User: The target is an L7A family ribosomal protein from Lactobacillus.

Target sequence: MQNRQKALNLIGLSQKAGKLVSGFEIVSISVKAKKVKLIILAQDAQTDTTAKITKIGKQNNVSVITEFNSSEISQAIGKKRKVLGITDTGFGKALLQKIKEGV

Starting nanobody, numbered sequentially along the chain: QVQLQESGGGLVQAGGSLRLSCAASGRTSSIADMGWFRQAPGKEREFVAAIIRYGGDTNYADSVKGRFTISRDNAKNTVYLQMNSLKPEDTAVYYCAADYVIGNLENADYWGQGTQVTVSS

Predicted starting complex, target first:
């Protein structure tokens, strides 16, 4: 199993643990409420969505990663989403570490 | 595990143009954000421009808006800085930066060695 699949499995686990929000509006609200520790933005998100989420992340000091496309995300969480928010520091740090190690 | 190599610097007269390139090699698939910083002698390094890998979103320092354009070629893992209407105050060493997180280039994990741009009046 490659680090990429381990990272996707971690995203799926964060959802099962109740530590993930998904969808542009819910993630945006949750970031502003300081509940989101890491934003995941699909590679194939529309330019407008990308610009809005990037701005929200910057304004609220929340990191944004773009390692995965929406197909991979959908497979990991069972929903078609282009924007996710991890709400747990532990899961967020673990995912960033796997991406830094190479996926 | 990412190496950045700048090129395209040089001496140019005020009002002229230069195009900088930054080629990334190594584990480039994780790069989410790339951009340019510059540092003049005796000054702090300052942000110039950034472009995210997907979606085409760009960001510019106010001092270069309308004159500089950042672009990318994802197939070549290369970003470009087109610098037009150059002024003597644009004289600096220009550094390429890359990071796996969007919006974190000030603290980027990867930096090039820099390329000198000199604009004479």
């Amino acid at each position: 199993m490659q680090n990429r699949q381990k990272a996707l499995n971690l995203i799926g686990l964060s959802q099962k643990a109740g530590k993930l929000v998904s969808g542009f509006e819910i993630v945006s609200i949750s970031v502003k409420a300081k509940k989101v520790k890491l934003i995941i933005l699909a590679q194939d998100a529309q330019t407008d969505t990308t610009a809005k989420i990037t701005k929200i992340g910057k304004q609220n000091n929340v990191s944004v990663i773009t390692e995965f496309n929406s197909s991979e995300i959908s497979q990991a969480i069972g929903k078609k989403r282009k924007v996710l928010g991890i709400t747990d520091t532990g899961f967020g740090k673990a995912l960033l570490q796997k991406i830094k190690e190479g996926v | 595990q990412v190496q950045l190599q700048e090129s395209g610097g040089g001496l140019v007269q005020a009002g002229g143009s230069l195009r900088l390139s930054c080629a990334a090699s190594g584990r480039t698939s994780s790069i989410a954000d790339m951009g340019w910083f510059r540092q003049a002698p005796g000054k702090e390094r300052e942000f110039v421009a950034a472009i995210i890998r997907y979606g085409g979103d760009t960001n510019y320092a106010d001092s270069v808006k309308g004159r500089f354009t950042i672009s990318r070629d994802n197939a070549k893992n290369t970003v470009y800085l087109q610098m037009n209407s150059l002024k003597p105050e644009d004289t600096a060493v220009y550094y390429c930066a890359a990071d796996y997180v969007i919006g974190n280039l000030e603290n980027a994990d990867y930096w090039g060695q820099g390329t000198q741009v000199t604009v004479s009046s």

Advisor: Every structure and effect described here is computed rather than measured, with outcomes judged from a predicted interface.

User: The starting binder has no reliable pose, so its contacts are unknown. Does Ser29Phe, in CDR1, leave its affinity intact?

Advisor: No, predicted affinity drops. The pose stays uncertain, so no contact explains why.

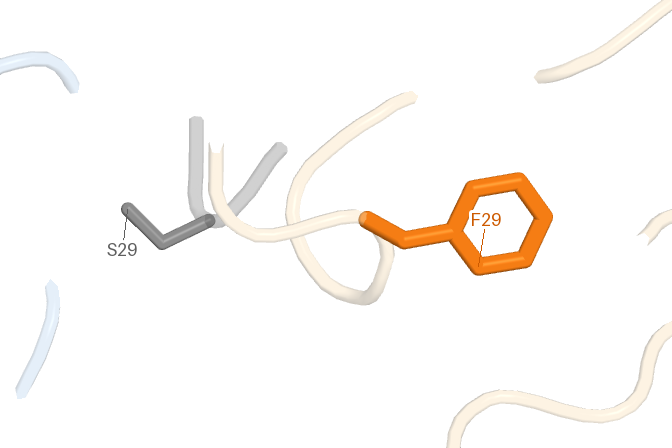
Ser29Phe, with the old binder laid onto the new pose and no target residue near enough to draw; close-ups show old side chains gray, new ones orange and target residues blue. Here and below, any dashes link polar atoms that lie close in one sampled model; the discussion ignores those that don't recur across predictions.

User: Does Asn59Gly, in CDR2 of the same unplaced binder, leave binding unchanged?

Advisor: No, predicted binding goes down. Glycine gives up a polar side chain, but without a settled pose the cause is unclear.

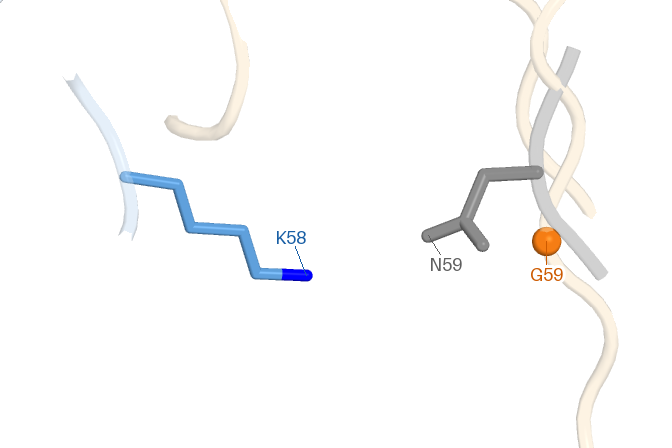
Asn59Gly beside target Lys58.

User: Would it bind better or worse after Ile102Ser, in CDR3, where contacts are also unknown?

Advisor: Worse, the model suggests. Losing hydrophobic surface may matter, though the pose remains unresolved.

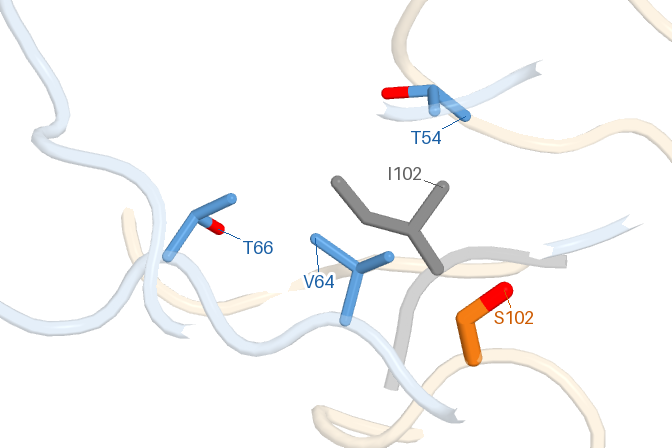
Ile102Ser with target Thr54, Val64 and Thr66.

User: Ile52, in CDR2, has no known partner either. Does Ile52Thr leave affinity intact?

Advisor: Yes, predicted affinity is about the same. The threonine finds no consistent contact, and the starting design remains the template.

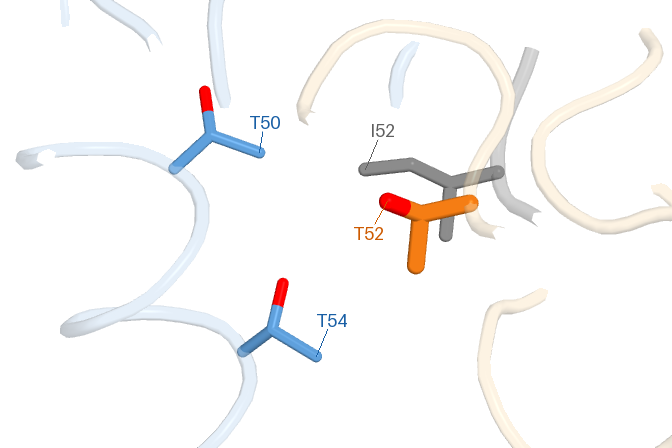
Ile52Thr with target Thr50 and Thr54.

User: Does Asp57Ile, at another unplaced CDR2 position, leave binding unchanged?

Advisor: No, predicted binding goes up. Ile57 rests against target Ala51, in a helix, whose methyl group probably suits a hydrocarbon neighbor better than a charge. This becomes the template.

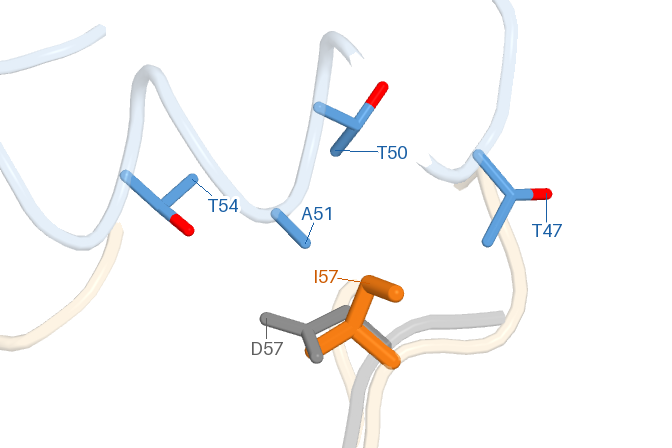
Asp57Ile with target Thr47, Thr50, Ala51 and Thr54.

User: Binder Asp33, in CDR1, makes no lasting contact, while Val101, in CDR3, leans on target Ser63. Would Asp33Glu with Val101Ala bind better or worse?

Advisor: Better, by prediction, and both are carried forward. Glu33 forms a salt bridge with target Lys58, plausibly thanks to its longer reach, while Ala101 only grazes target Ser63, Val64, Ile65 and Leu96. Binder Arg27 gains a hydrogen bond to the backbone of target Ile99, and binder Tyr54 settles against target Thr66. Neither mutation can be credited alone.

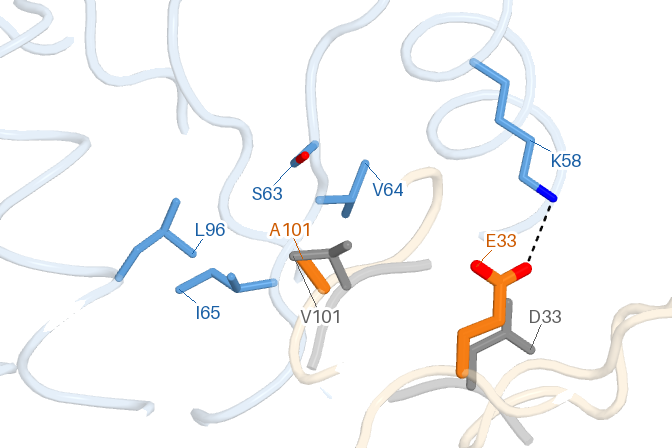
Asp33Glu and Val101Ala with target Lys58, Ser63, Val64, Ile65 and Leu96.

User: Binder Ser30, in CDR1, hydrogen-bonds to target Glu67. Does Ser30Asn leave affinity intact?

Advisor: No, modelled affinity drops. Asn30 bonds to the backbone of target Ile99 instead, and binder Arg27 loses its own bond there. The short hydroxyl seems the better fit for Glu67.

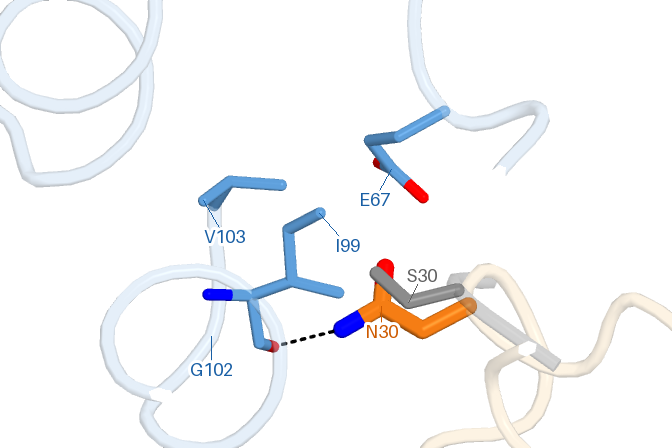
Ser30Asn with target Glu67 and Ile99.

User: Binder Arg27, in CDR1, hydrogen-bonds to the backbone of target Ile99 and Lys100 and lies against Gly102. Does Arg27Leu leave binding unchanged?

Advisor: No, computed binding goes down. Leucine keeps no steady contact, perhaps because its side chain cannot donate hydrogen bonds to the end of that helix.

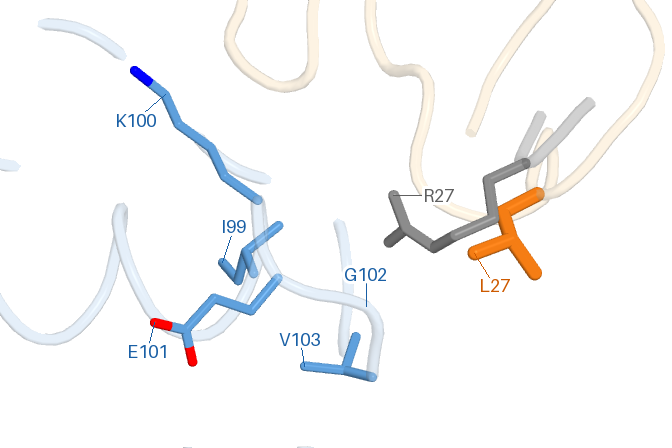
Arg27Leu with target residues Ile99 through Val103.

User: With binder Ser30 bonded to target Glu67, and binder Glu33 paired with target Lys58, would Ser30Asn plus Glu33Lys bind better or worse?

Advisor: Far worse in the prediction, with no dependable pose left. Ser30Asn alone costs less, so Glu33Lys probably adds harm by facing Lys58 with a like charge.

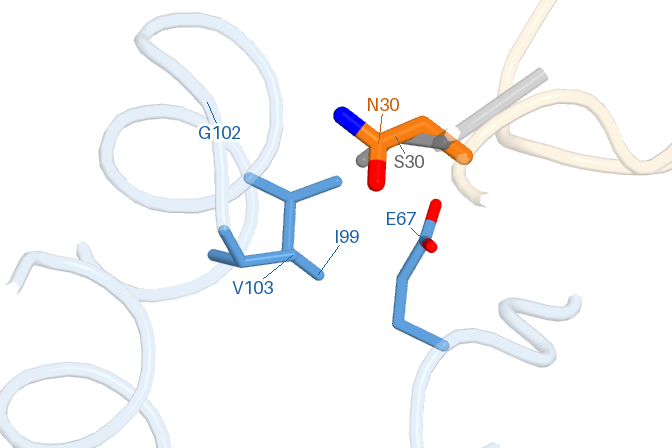
Ser30Asn with target Glu67, Ile99, Gly102 and Val103.

User: Binder Arg27 holds the backbone of target Ile99 and Lys100. Binder Tyr54, in CDR2, hydrogen-bonds to target Gln43 and packs against it and Thr66. Does Arg27His with Tyr54Ser leave affinity intact?

Advisor: Yes, predicted affinity is roughly intact, and the template stays. Yet neither new residue touches the target consistently. The contacts do not explain this, but it suggests that neither original side chain is indispensable.

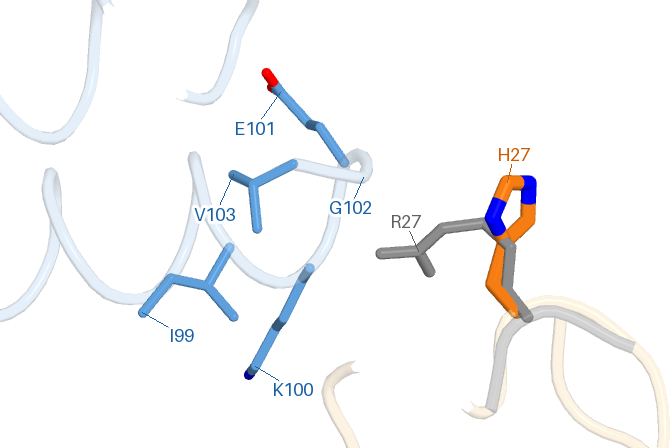
Arg27His with target residues Ile99 through Val103.

User: Binder Tyr100, in CDR3, lies against target Ile99 and Lys100. Does Tyr100Arg leave binding unchanged?

Advisor: No, predicted binding falls sharply and the pose becomes uncertain. A positive charge is probably unwelcome beside an isoleucine and a lysine.

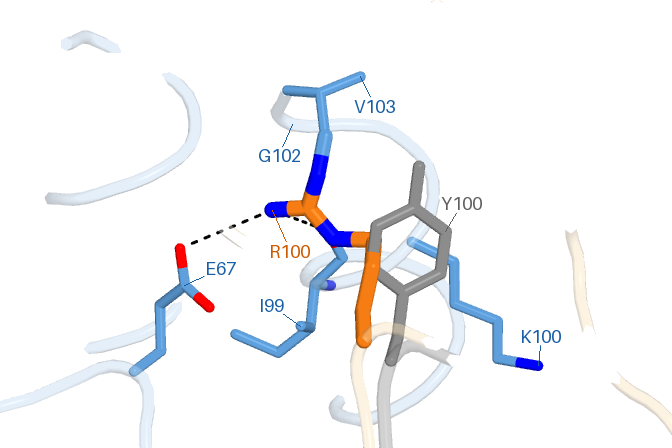
Tyr100Arg with target Glu67, Ile99 and Lys100.

User: Binder Tyr54 contacts target Gln43 and Thr66, and binder Ala101 skims target Ser63, Val64, Ile65 and Leu96. Is binding better or worse after Tyr54Val with Ala101Glu?

Advisor: Much worse, the model indicates, and no clear pose survives. Pushing glutamate toward a largely hydrophobic patch is a plausible cause, but the two mutations are not separated.

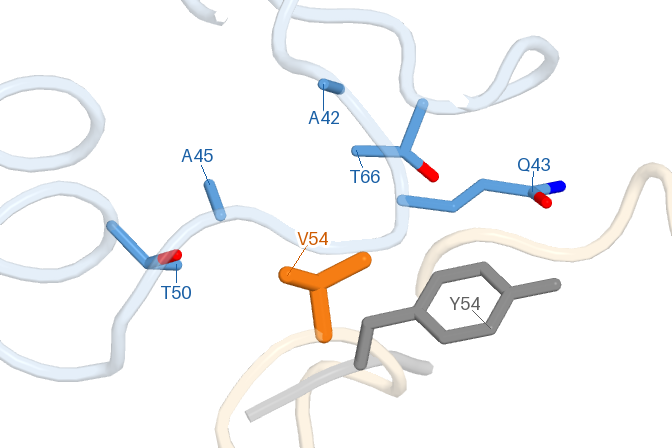
Tyr54Val with target Gln43, Thr50 and Thr66.

User: Binder Ile102 packs against target Thr54 and Val64, with a backbone-to-backbone hydrogen bond to Val64. Does Ile102Val leave affinity intact?

Advisor: No, predicted affinity drops. Valine keeps those contacts, and binder Ile52 now meets target Thr54, but the salt bridge from binder Glu33 to target Lys58 disappears. The smaller side chain may let the binder shift.

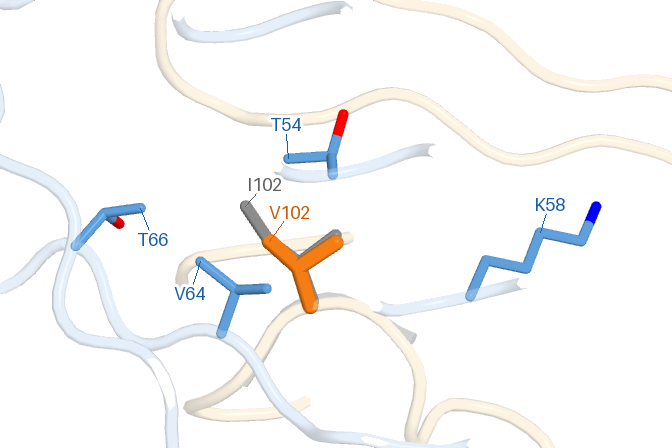
Ile102Val with target Thr54, Lys58, Val64 and Thr66.

User: Binder Ala32, in CDR1, brushes target Thr66, and binder Gly55, in CDR2, brushes target Thr47. Does Ala32Leu with Gly55His leave binding unchanged?

Advisor: No, expected binding goes down steeply, and the binder cannot be placed reliably. Both mutations add bulk where there may be little room, and either could be responsible.

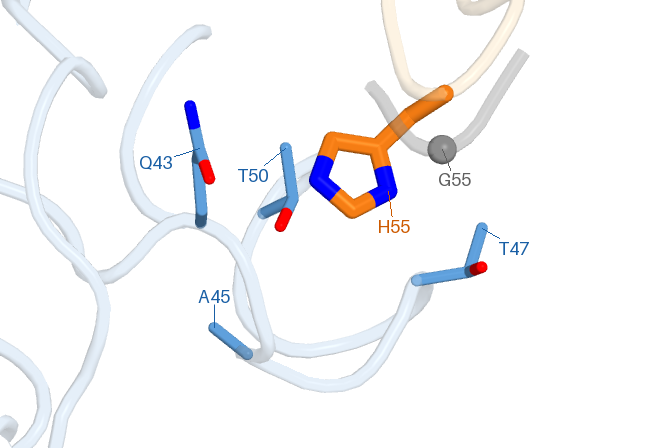
Gly55His with target Gln43, Ala45, Thr47 and Thr50.

User: Back to binder Tyr100, against target Ile99 and Lys100: would Tyr100Ser bind better or worse?

Advisor: Worse, according to the prediction. Serine only lightly touches target Ile65, Leu96, Ile99 and Lys100, and is probably too small and polar to cover them. Binder Ser30 loses its bond to target Glu67, and binder Arg27 trades the backbone of target Ile99 for that of Glu101.

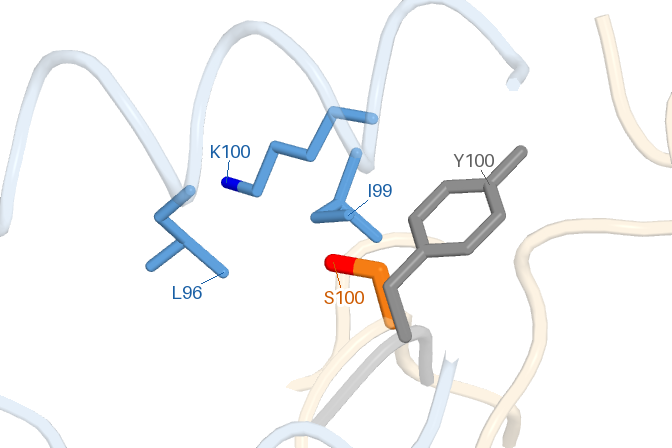
Tyr100Ser with target Leu96, Ile99 and Lys100.

User: The template still has Arg27 bonded to the backbone of target Ile99 and Lys100. Does Arg27Gln leave affinity intact?

Advisor: No, computed affinity drops. Glutamine makes no stable contact, so polarity alone seems insufficient. Arginine's reach or charge may help, although histidine is tolerated when paired with Tyr54Ser.

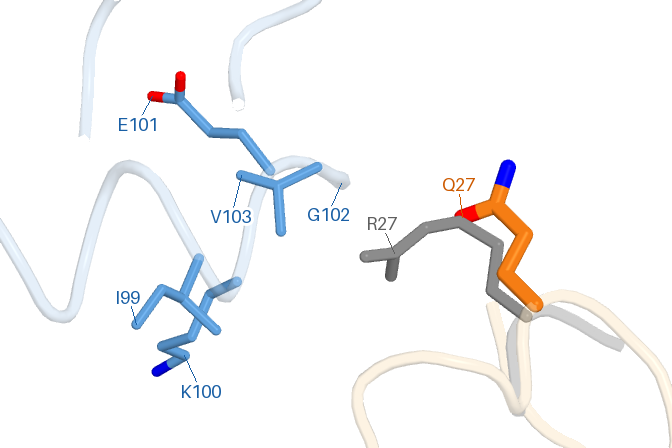
Arg27Gln with target residues Ile99 through Val103.

User: In the current template, binder Ile52 just grazes target Thr50 and Thr54. Does Ile52Thr leave binding unchanged here?

Advisor: No, predicted binding goes up greatly, and this becomes the template. Thr52 itself merely brushes target Thr54, but binder Ile57 now packs against that residue, and binder Asn59 hydrogen-bonds to target Lys58. The smaller side chain may let CDR2 settle closer to the helix. The same mutation is neutral in the starting design, so its benefit apparently depends on the mutations adopted since.

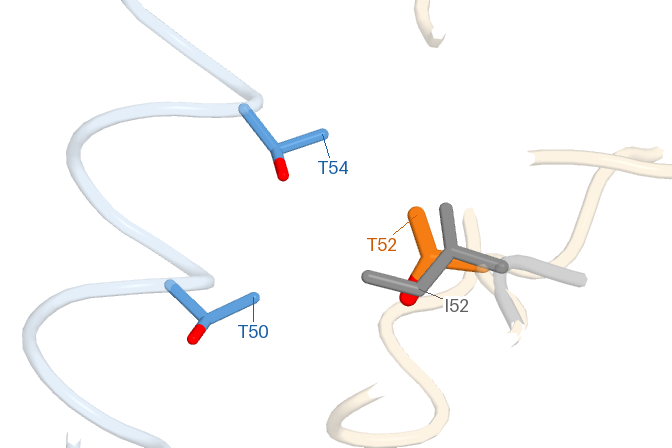
Ile52Thr with target Thr50 and Thr54.

User: Binder Gly103, in CDR3, makes glancing contact with target Lys58. Would Gly103Phe bind better or worse?

Advisor: Far worse, by prediction. Phe103 presses against target Thr54, Gly57, Lys58 and Val64, and its backbone hydrogen-bonds to Ser63, but binder Glu33 loses its salt bridge to Lys58. The ring probably crowds that lysine, and the added contacts do not compensate.

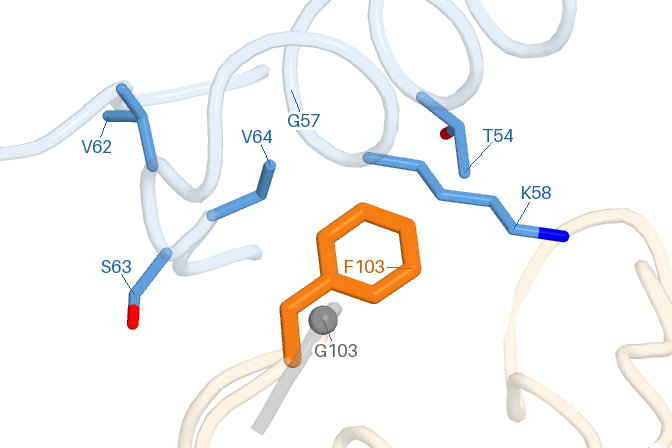
Gly103Phe with target Thr54, Gly57, Lys58, Ser63 and Val64.

User: Binder Tyr100 still sits against target Ile99 and Lys100. Does Tyr100Val leave affinity intact?

Advisor: Yes, predicted affinity is about the same, so the template keeps tyrosine. Valine packs against the same residues. Set beside serine and arginine, it suggests that this position needs uncharged, hydrophobic surface, with the ring optional.

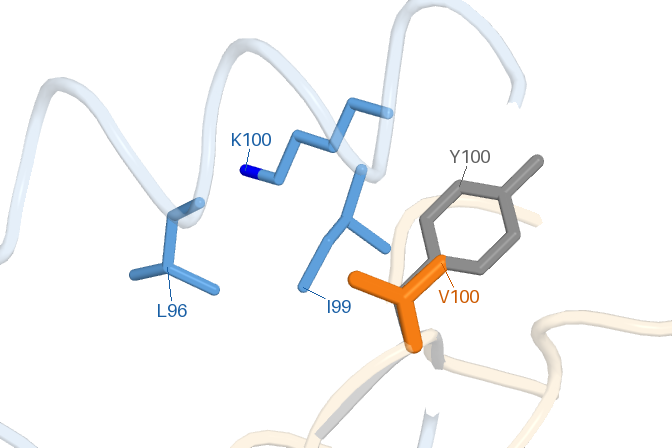
Tyr100Val with target Leu96, Ile99 and Lys100.

User: Which design is best overall?

Advisor: The one carrying Asp33Glu, Ile52Thr, Asp57Ile and Val101Ala. It is predicted to bind far better than the start, with a confidently modelled interface.

Final sequence: QVQLQESGGGLVQAGGSLRLSCAASGRTSSIAEMGWFRQAPGKEREFVAAITRYGGITNYADSVKGRFTISRDNAKNTVYLQMNSLKPEDTAVYYCAADYAIGNLENADYWGQGTQVTVSS

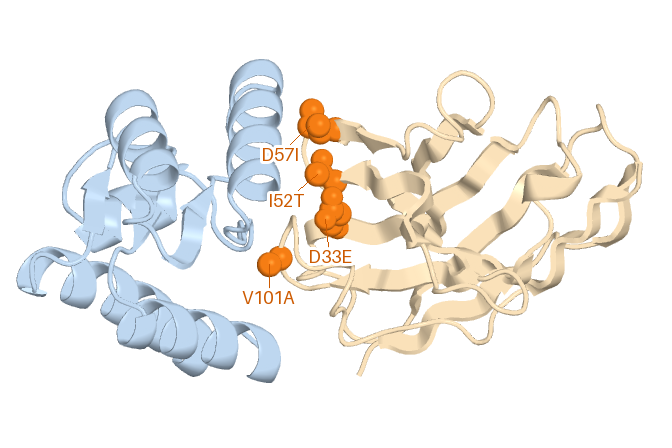
The whole final complex, with the target pale blue, the binder pale orange and side chains that differ from the start as orange spheres.

User: What does this target want from a binder?

Advisor: Along the target helix bearing Thr50, Ala51, Thr54 and Lys58, the predictions favor hydrophobic isoleucine at binder position 57, with the smaller threonine at 52. Target Lys58 takes a salt bridge from binder Glu33 and a hydrogen bond from binder Asn59. Designs that lose this bridge fare worse.

In CDR3, they favor isoleucine at 102, which packs against target Val64 and pairs with its backbone, and tyrosine or valine at 100, against target Ile99 and Lys100. That lysine also forms a salt bridge with binder Asp109 in the final model.

Around the target's loops, binder Ser30 offers a short hydroxyl to Glu67, and binder Tyr54 meets Gln43 and Thr66, though it may be replaceable. Arginine at binder position 27 is preferred to leucine or glutamine, even though it is not among the final model's main contacts.

The predictions disfavor positive charge at binder position 100, a bulky ring at 103, asparagine at 30, and shrinking 102 or cutting 100 down to serine. From paired mutations, and so less certainly, they also warn against lysine at 33, glutamate at 101 and extra bulk at 32 or 55.